The starting design is a nanobody directed at a lipoprotein from Pseudomonadota.

Target: MRRMNPLVLVALLALFGCGQAAENLSIDGAEVAGFEKDEQQIFQMVGANDGWSGEWAGDRVELYEFSDHGSVNHEAFEASVQPNNISGWVEMCVVRNLLMLSKGDNACRELERLAE

Starting nanobody: QVQLVESGGGLVQAGGSLRLSCAVSGRTFGIYTMGWFRQAPGKEREFVATITVSNGNTLYADSVKGRFTISRDTAKNMVFLQMNSLKIEDTALYYCAVRSLVVDDPTGNPGFGFYWGQGTQVTVSS

Co-folded model of the target and the binder:
């Protein structure tokens, strides 16, 4: 019998999937998808490799690019979206190596589409 | 509305040490990161070190790793840069910086911003 076991095939795809799961997105890729850059941020202070304020899907946003998913510095941003914070940031989303703050509820859906 | 004042700069021989201090005062709704940058004559301002306030995690420019240490006094709203094994190429104007939440104008449009001090001169001689 020479039928390949479906579990063995899934395991092989899982090994390649781990490599693909580490595949990075970029702010340039977000820009092709509709992010409109405004002003470059001082991204080194939050451990990012790049960072821009701008607009996406009608929302005011800040978008930061990290070296990989594990490098994303959640702690530098999580206080920005706490319920009693007057910052106006209503959502923080992380998709692979990108972190975004949004003043609306549309832009994070667009960021998630980049990983689909 | 946020003021940053650096101190501790001066003249030091190569191989020596200095400790910079930065006092943060004024109205803020939270400080999320603190850091140091520097600018040598004729060069762009460059990143030196940062510390994340919530967890104390630090990041350093490669040129200063193992020689410089950033630290913070949470009770005093201060950030420090311990500089050891100083080199002539460390000569620069050193700036304290914070990422902080402030209200940008009187109409209540709050936002995050990066805020800078005036700088303190470090001069390393041979």
């Amino acid at each position: 019998m020479r039928r390949m076991n479906p579990l063995v095939l899934v395991a092989l795809l899982a090994l390649f999937g781990c490599g693909q799961a580490a595949e990075n997105l970029s702010i340039d890729g977000a820009e092709v998808a509709g992010f409109e850059k405004d002003e470059q941020q001082i991204f080194q202070m939050v451990g990012a490799n790049d960072g821009w304020s701008g607009e996406w899907a009608g929302d005011r946003v800040e978008l930061y690019e990290f070296s990989d998913h594990g490098s994303v510095n959640h702690e530098a941003f999580e206080a920005s979206v706490q319920p009693n914070n007057i910052s106006g940031w209503v959502e923080m989303c992380v998709v692979r190596n990108l972190l975004m703050l949004s003043k609306g509820d549309n832009a994070c859906r667009e960021l998630e589409r980049l990983a689909e | 509305q946020v003021q940053l004042v650096e101190s501790g700069g001066g003249l030091v021989q190569a191989g020596g040490s200095l400790r910079l201090s930065c006092a943060v005062s004024g109205r803020t709704f939270g400080i999320y990161t603190m850091g140091w940058f520097r600018q040598a004559p004729g060069k762009e301002r460059e990143f030196v070190a940062t510390i994340t306030v919530s967890n104390g995690n630090t990041l350093y420019a490669d040129s200063v790793k193992g020689r410089f240490t950033i630290s913070r006094d949470t009770a005093k709203n201060m950030v420090f840069l311990q500089m050891n094994s100083l080199k002539i190429e460390d000569t620069a104007l050193y700036y304290c910086a914070v990422r902080s939440l402030v209200v940008d104008d009187p109409t209540g449009n709050p936002g995050f911003g990066f805020y800078w001090g005036q700088g303190t001169q470090v001069t390393v001689s041979s």

Numbering runs sequentially along each chain, without an antibody scheme. The structures and binding effects here come from computer prediction, and none has been measured.

The nanobody covers the target's Ile42 and Met45 with framework Phe37 and CDR3's Phe114. Its CDR1 reaches the target's Ala79, Asn85 and Ile86, CDR2 rests against Met45 and Glu75, and Arg99 in CDR3 forms a salt bridge with the target's Glu62. Each step mutates the template, meaning the best design so far, and is compared with it.

## Step 1: L101G

The nanobody's Leu101, in CDR3, rests against the target's Ser87. What happens without its side chain?

The predicted effect on binding is negative, and the template stays. The complex no longer has a reliable pose, so contacts cannot explain the result. Glycine may leave the loop too flexible.

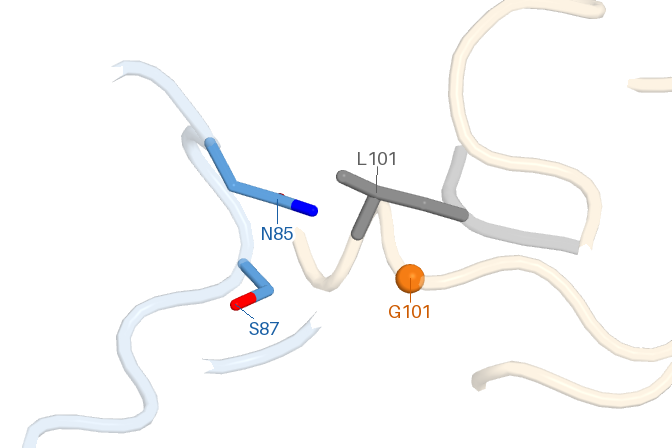
L101G near the target's Asn85 and Ser87, with the old side chain gray, the new one orange and target residues blue. These views use one predicted model apiece and draw its polar contacts as dashes; the discussion ignores those that don't recur across predictions.

## Step 2: T33F + F114W

Thr33 in CDR1 only grazes the target's Met45, Val46 and Ala76, while Phe114 lies against Gln41, Ile42 and Met45. How do two larger side chains fare?

They are predicted to improve binding greatly, and both enter the template. Phe33 settles against the target's Val46, Ala76 and Phe77. Trp114 keeps Ile42 and Met45 and hydrogen-bonds to Gln41. Fuller coverage of this hydrophobic surface is a plausible cause, though neither mutation can be credited separately.

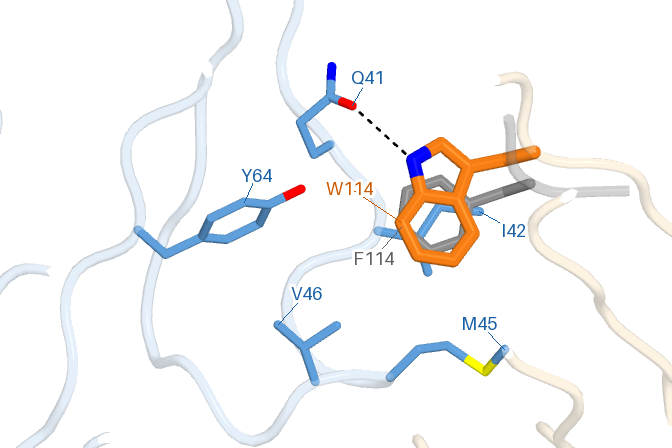
F114W with the target's Gln41, Ile42, Met45, Val46 and Tyr64.

## Step 3: Y32E

Tyr32 in CDR1 touches the target's Ala79 and hydrogen-bonds to Asn85. What does an acid do here?

The modelled interaction gets stronger, so Glu32 is carried forward. It hydrogen-bonds to the target's Ser80, whose hydroxyl suits a carboxylate. The nanobody's Arg99 also gains hydrogen bonds to Gln41 and Tyr64, so some of the benefit may be indirect.

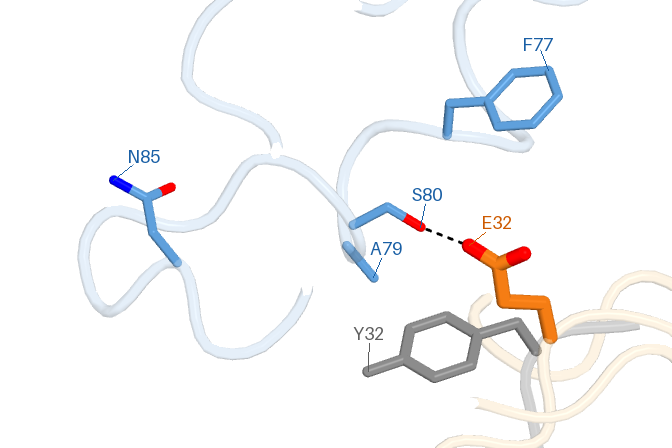
Y32E with the target's Phe77, Ala79, Ser80 and Asn85.

## Step 4: F29H + T50V + T52I

Phe29 in CDR1 contacts the target's Ile86. In CDR2, Thr50 touches Met45 and hydrogen-bonds to its backbone, and Thr52 meets Ala76. What follows from changing all three?

The design comes out far behind in the prediction. His29 has no lasting target contact. Val50 and Ile52 keep their neighbors, but valine has no hydroxyl for the backbone bond. Either loss could be responsible.

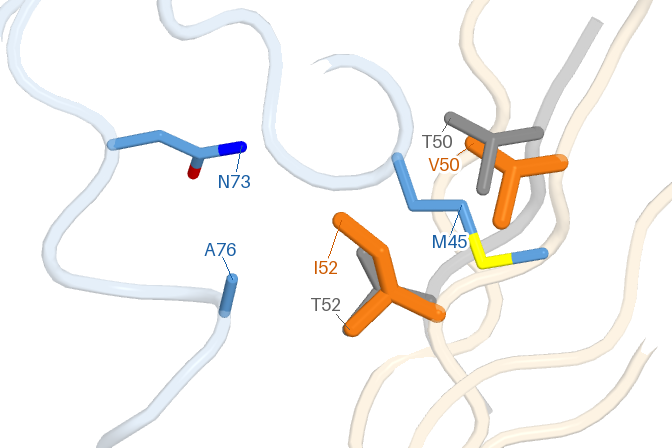
T52I and T50V with the target's Met45, Asn73 and Ala76.

## Step 5: N57S + W114Y

Asn57 in CDR2 hydrogen-bonds to the target's Glu75. Trp114 bonds to Gln41 and covers Ile42 and Met45. How does a smaller residue at each position compare?

This is expected to be a much weaker binder. Ser57 loses touch with the target, and Tyr114 keeps the hydrophobic contacts without the Gln41 bond. The pose moves, also separating the nanobody's Glu32 from Ser80. These losses probably contribute, in unknown shares.

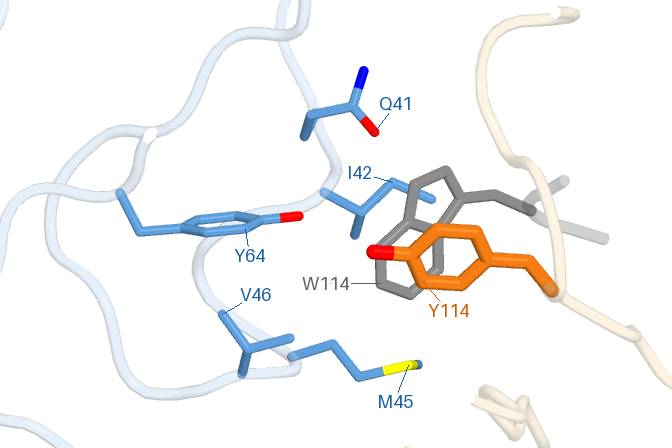
W114Y with the target's Gln41, Ile42, Met45, Val46 and Tyr64.

## Step 6: W114Y

The template still has Trp114 against the target's Gln41, Ile42 and Met45. What does tyrosine do alone?

It is predicted to impair binding severely. Tyr114 retains only Ile42, and the nanobody shifts again. This mutation could therefore account for the previous result. With the rest of CDR3 as it is, tyrosine seems unable to hold tryptophan's place.

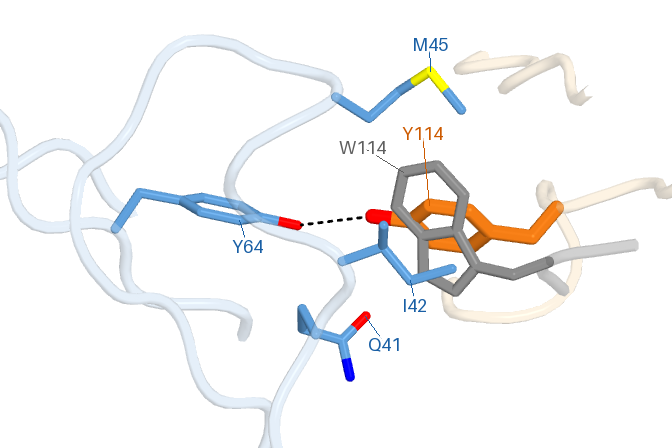
W114Y with the target's Gln41, Ile42, Met45 and Tyr64.

## Step 7: F33Y

The nanobody's Phe33 sits against the target's Val46, Ala76 and Phe77. Does adding a hydroxyl matter?

Predicted binding is essentially unchanged, and the template keeps Phe33. Tyr33 holds Val46 and Ala76 and hydrogen-bonds to the Ala76 backbone, but leaves Phe77. The new bond may roughly offset the lost packing.

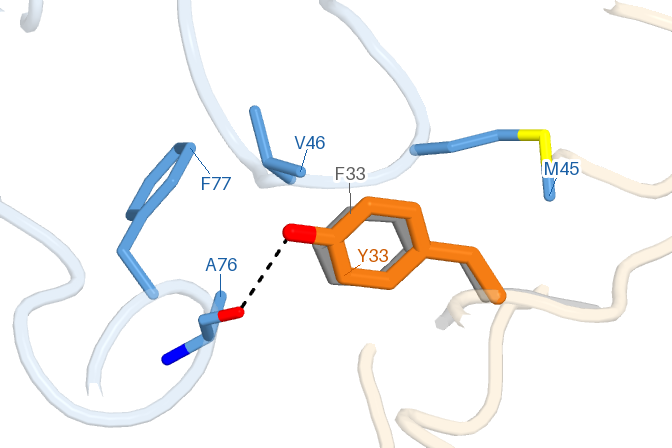
F33Y with the target's Met45, Val46, Ala76 and Phe77.

## Step 8: T50S + L59Q

Thr50 bonds to the backbone of the target's Met45, while Leu59, also in CDR2, brushes Met45, Val46, Gly47 and Asn73. What is the effect of a more polar pair?

The modelled interaction gets weaker. Gln59 contacts Gly47, and Ser50 stays against Met45 but loses the hydrogen bond despite having a hydroxyl. Threonine's methyl may help orient that group, although the glutamine could also be at fault.

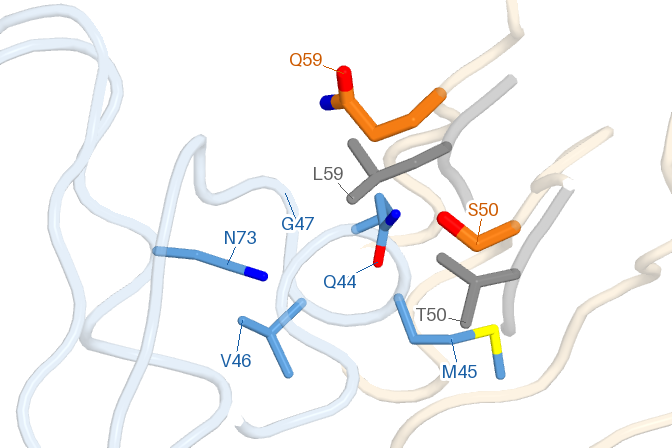
L59Q and T50S with the target's Gln44, Met45, Val46, Gly47 and Asn73.

## Step 9: F33H

Phe33 remains on the target's Val46, Ala76 and Phe77. How does histidine's ring compare?

It comes out behind in the prediction. His33 makes the same contacts as tyrosine did, including the Ala76 backbone bond, while the nanobody's Arg99 loses Tyr64. A smaller, more polar ring probably suits this hydrophobic patch less well.

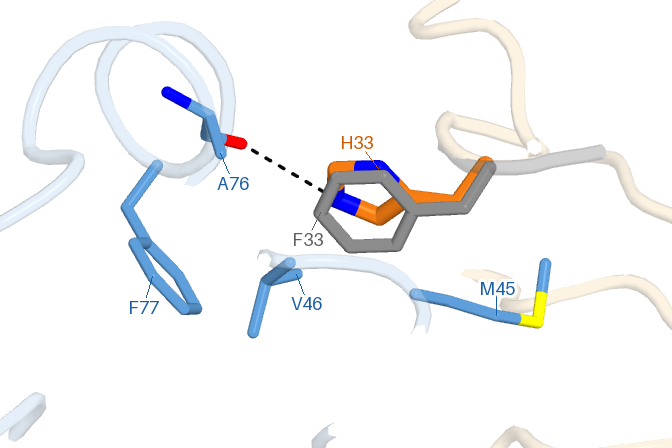
F33H with the target's Met45, Val46, Ala76 and Phe77.

## Step 10: S54Y + N55L + R99K

In CDR2, Ser54 and Asn55 skim the target's Ala79 and Glu75, respectively. Arg99 pairs with Glu62 and hydrogen-bonds to Gln41 and Tyr64. How do these three replacements fare?

The predicted effect is strongly negative, and the pose changes. Tyr54 finds no stable partner, and Leu55 lies against Glu75. Lys99 preserves the salt bridge but neither hydrogen bond. Arginine's broad guanidinium group may matter beyond its charge, though this step cannot isolate it.

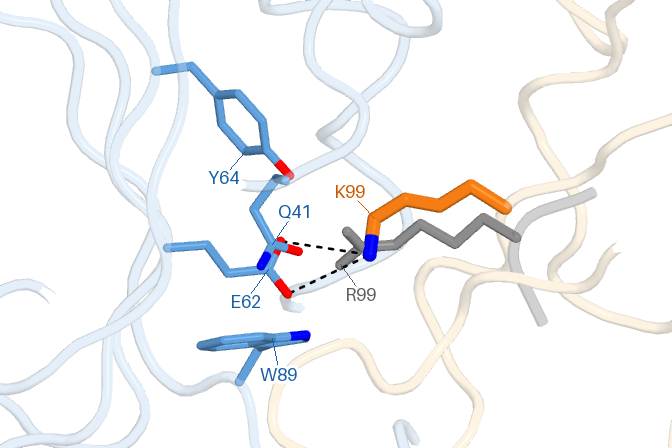
R99K with the target's Gln41, Glu62, Tyr64 and Trp89.

## Step 11: W114F

Trp114 contacts the target's Gln41, Ile42 and Met45. What if the original phenylalanine returns?

Binding is predicted to be far weaker. Phe114 covers Ile42 and Met45, but its side chain cannot hydrogen-bond to Gln41. The nanobody shifts, and its Arg99 loses Gln41 too. Tryptophan's size and ring NH probably both help in this template.

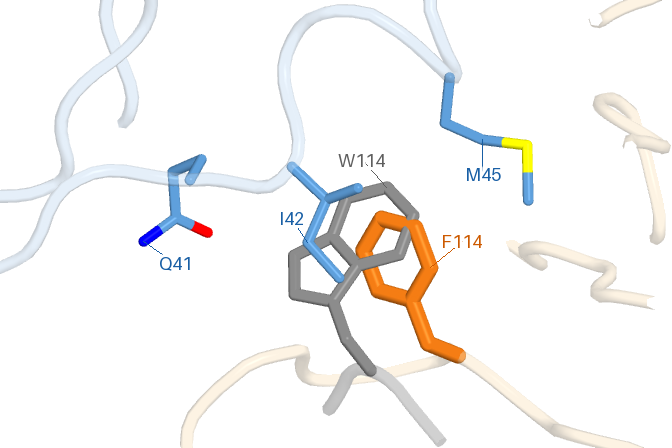
W114F with the target's Gln41, Ile42 and Met45.

## Step 12: N55R + W114F

Asn55 lies just within reach of the target's Glu75, and Trp114 spans Gln41, Ile42 and Met45. What happens when arginine accompanies the phenylalanine?

The pair falls far behind the template in the prediction. Arg55 forms a salt bridge with Glu75, but Phe114 again lacks the Gln41 bond and the pose moves. The charge pair apparently cannot make up for the change at 114.

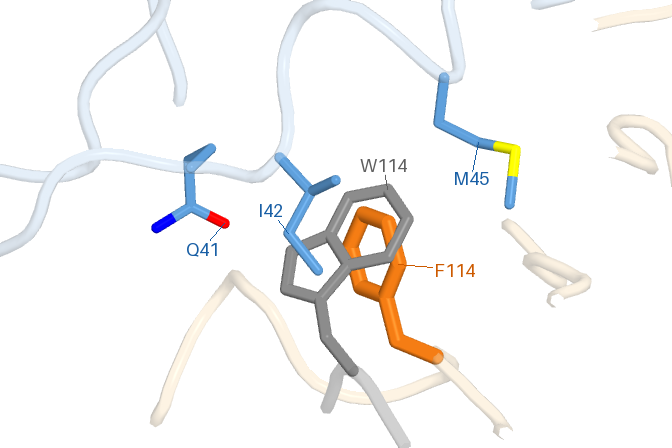
W114F in the double mutant, with the target's Gln41, Ile42 and Met45.

## Step 13: E32H + F33M

Glu32 hydrogen-bonds to the target's Ser80, and Phe33 meets Val46, Ala76 and Phe77. How does CDR1 respond to replacing both?

The modelled interaction weakens sharply, and the nanobody repositions. His32 only grazes Ala76 and Ser80, while Met33 contacts Met45, Val46 and Ala76. Losing the hydrogen bond, the rigid ring or both could explain it.

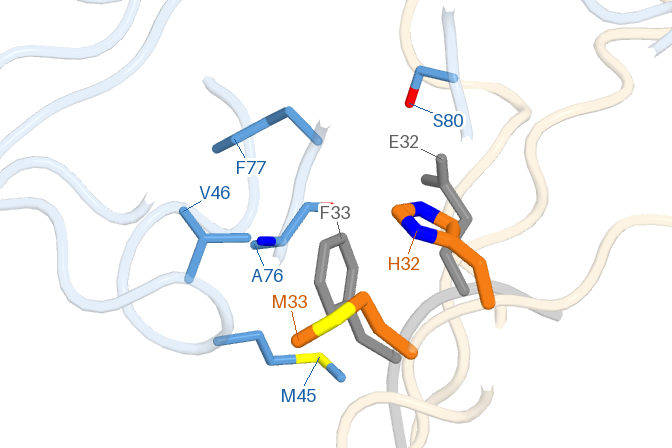
F33M and E32H with the target's Met45, Val46, Ala76, Phe77 and Ser80.

## Step 14: L59V

The nanobody's Leu59 makes only glancing contact with the target's Met45, Val46, Gly47 and Asn73. What does shortening it do?

The result is expected to be a far weaker binder. Val59 makes no consistent contact, and the nanobody's Phe47, Arg99 and Phe112 lose Met45, Gln41 and Trp89, respectively. Leucine's light contacts hardly explain so large an effect, but it may support neighboring side chains.

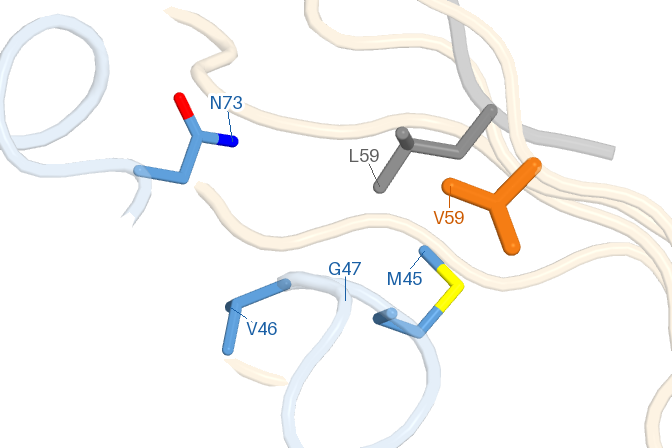
L59V with the target's Met45, Val46, Gly47 and Asn73.

## Step 15: N109Q + G111Y + W114Y

In CDR3, Asn109 has no regular target contact, Gly111 brushes the target's Lys103, and Trp114 holds Gln41, Ile42 and Met45. How do these mutations behave together?

They are predicted to improve binding, and all three join the template. Tyr114 now lies against Gln41, Ile42 and Met45 and hydrogen-bonds to the Ile42 backbone. Neither Gln109 nor Tyr111 steadily touches the target. Since W114Y alone was strongly unfavorable in the prediction, one or both may reshape the loop so that tyrosine fits.

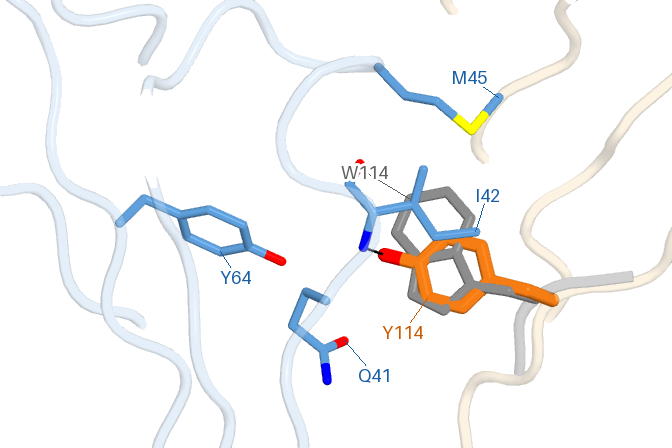
W114Y in the triple mutant, with the target's Gln41, Ile42, Met45 and Tyr64.

## Step 16: Y114D

Tyr114 covers the target's Gln41, Ile42 and Met45 and bonds to the Ile42 backbone. What does aspartate do in its place?

The predicted effect is large and negative. Asp114 touches only Ile42, without the hydrogen bond. A short, charged side chain is probably a poor match for this mostly hydrophobic surface.

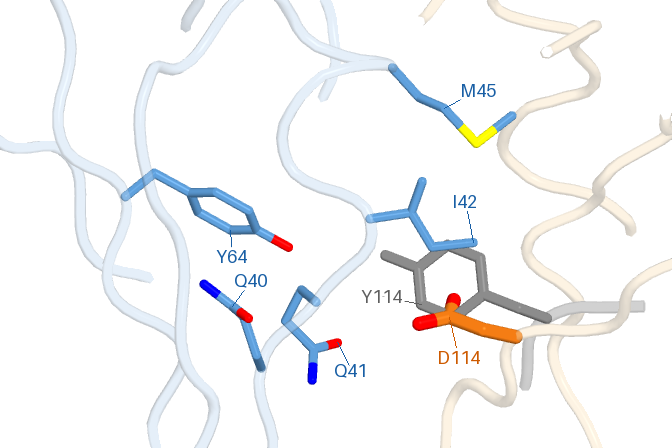
Y114D with the target's Gln40, Gln41, Ile42, Met45 and Tyr64.

The best design overall comes from step 15. It differs from the start by Y32E + T33F + N109Q + G111Y + F114Y and is predicted to bind much more strongly, with a confidently modelled interface.

Final nanobody: QVQLVESGGGLVQAGGSLRLSCAVSGRTFGIEFMGWFRQAPGKEREFVATITVSNGNTLYADSVKGRFTISRDTAKNMVFLQMNSLKIEDTALYYCAVRSLVVDDPTGQPYFGYYWGQGTQVTVSS

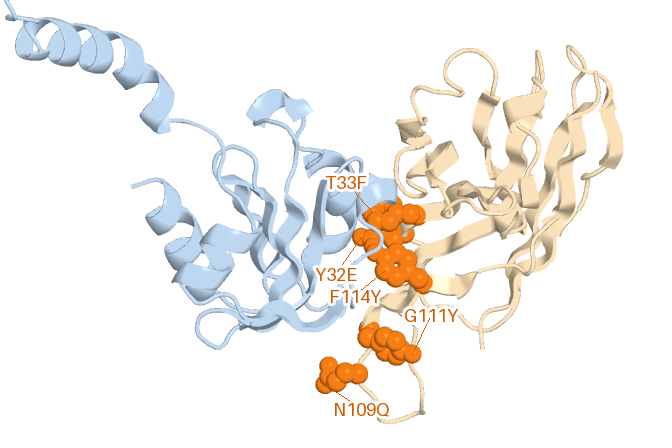
The final complex, with the target pale blue, the nanobody pale orange and side chains that differ from the start as orange spheres.

For this target, the predictions favor aromatic cover on two hydrophobic patches. Over the target's Ile42 and Met45, alongside the nanobody's Phe37, position 114 does best with a large ring that can hydrogen-bond: tryptophan, or tyrosine when accompanied by Gln109 and Tyr111. Over the target's Val46 and Ala76, position 33 prefers phenylalanine or tyrosine.

Around these patches, the predictions favor glutamate at 32 facing the target's Ser80, and leucine at 59 and 101. They also support keeping Thr50 on the target's Met45 backbone and Arg99 on its Glu62 and Gln41, though those two were only changed in combination. They argue against histidine at 33, valine at 59, glycine at 101, aspartate at 114, and swapping Trp114 for a smaller ring on its own.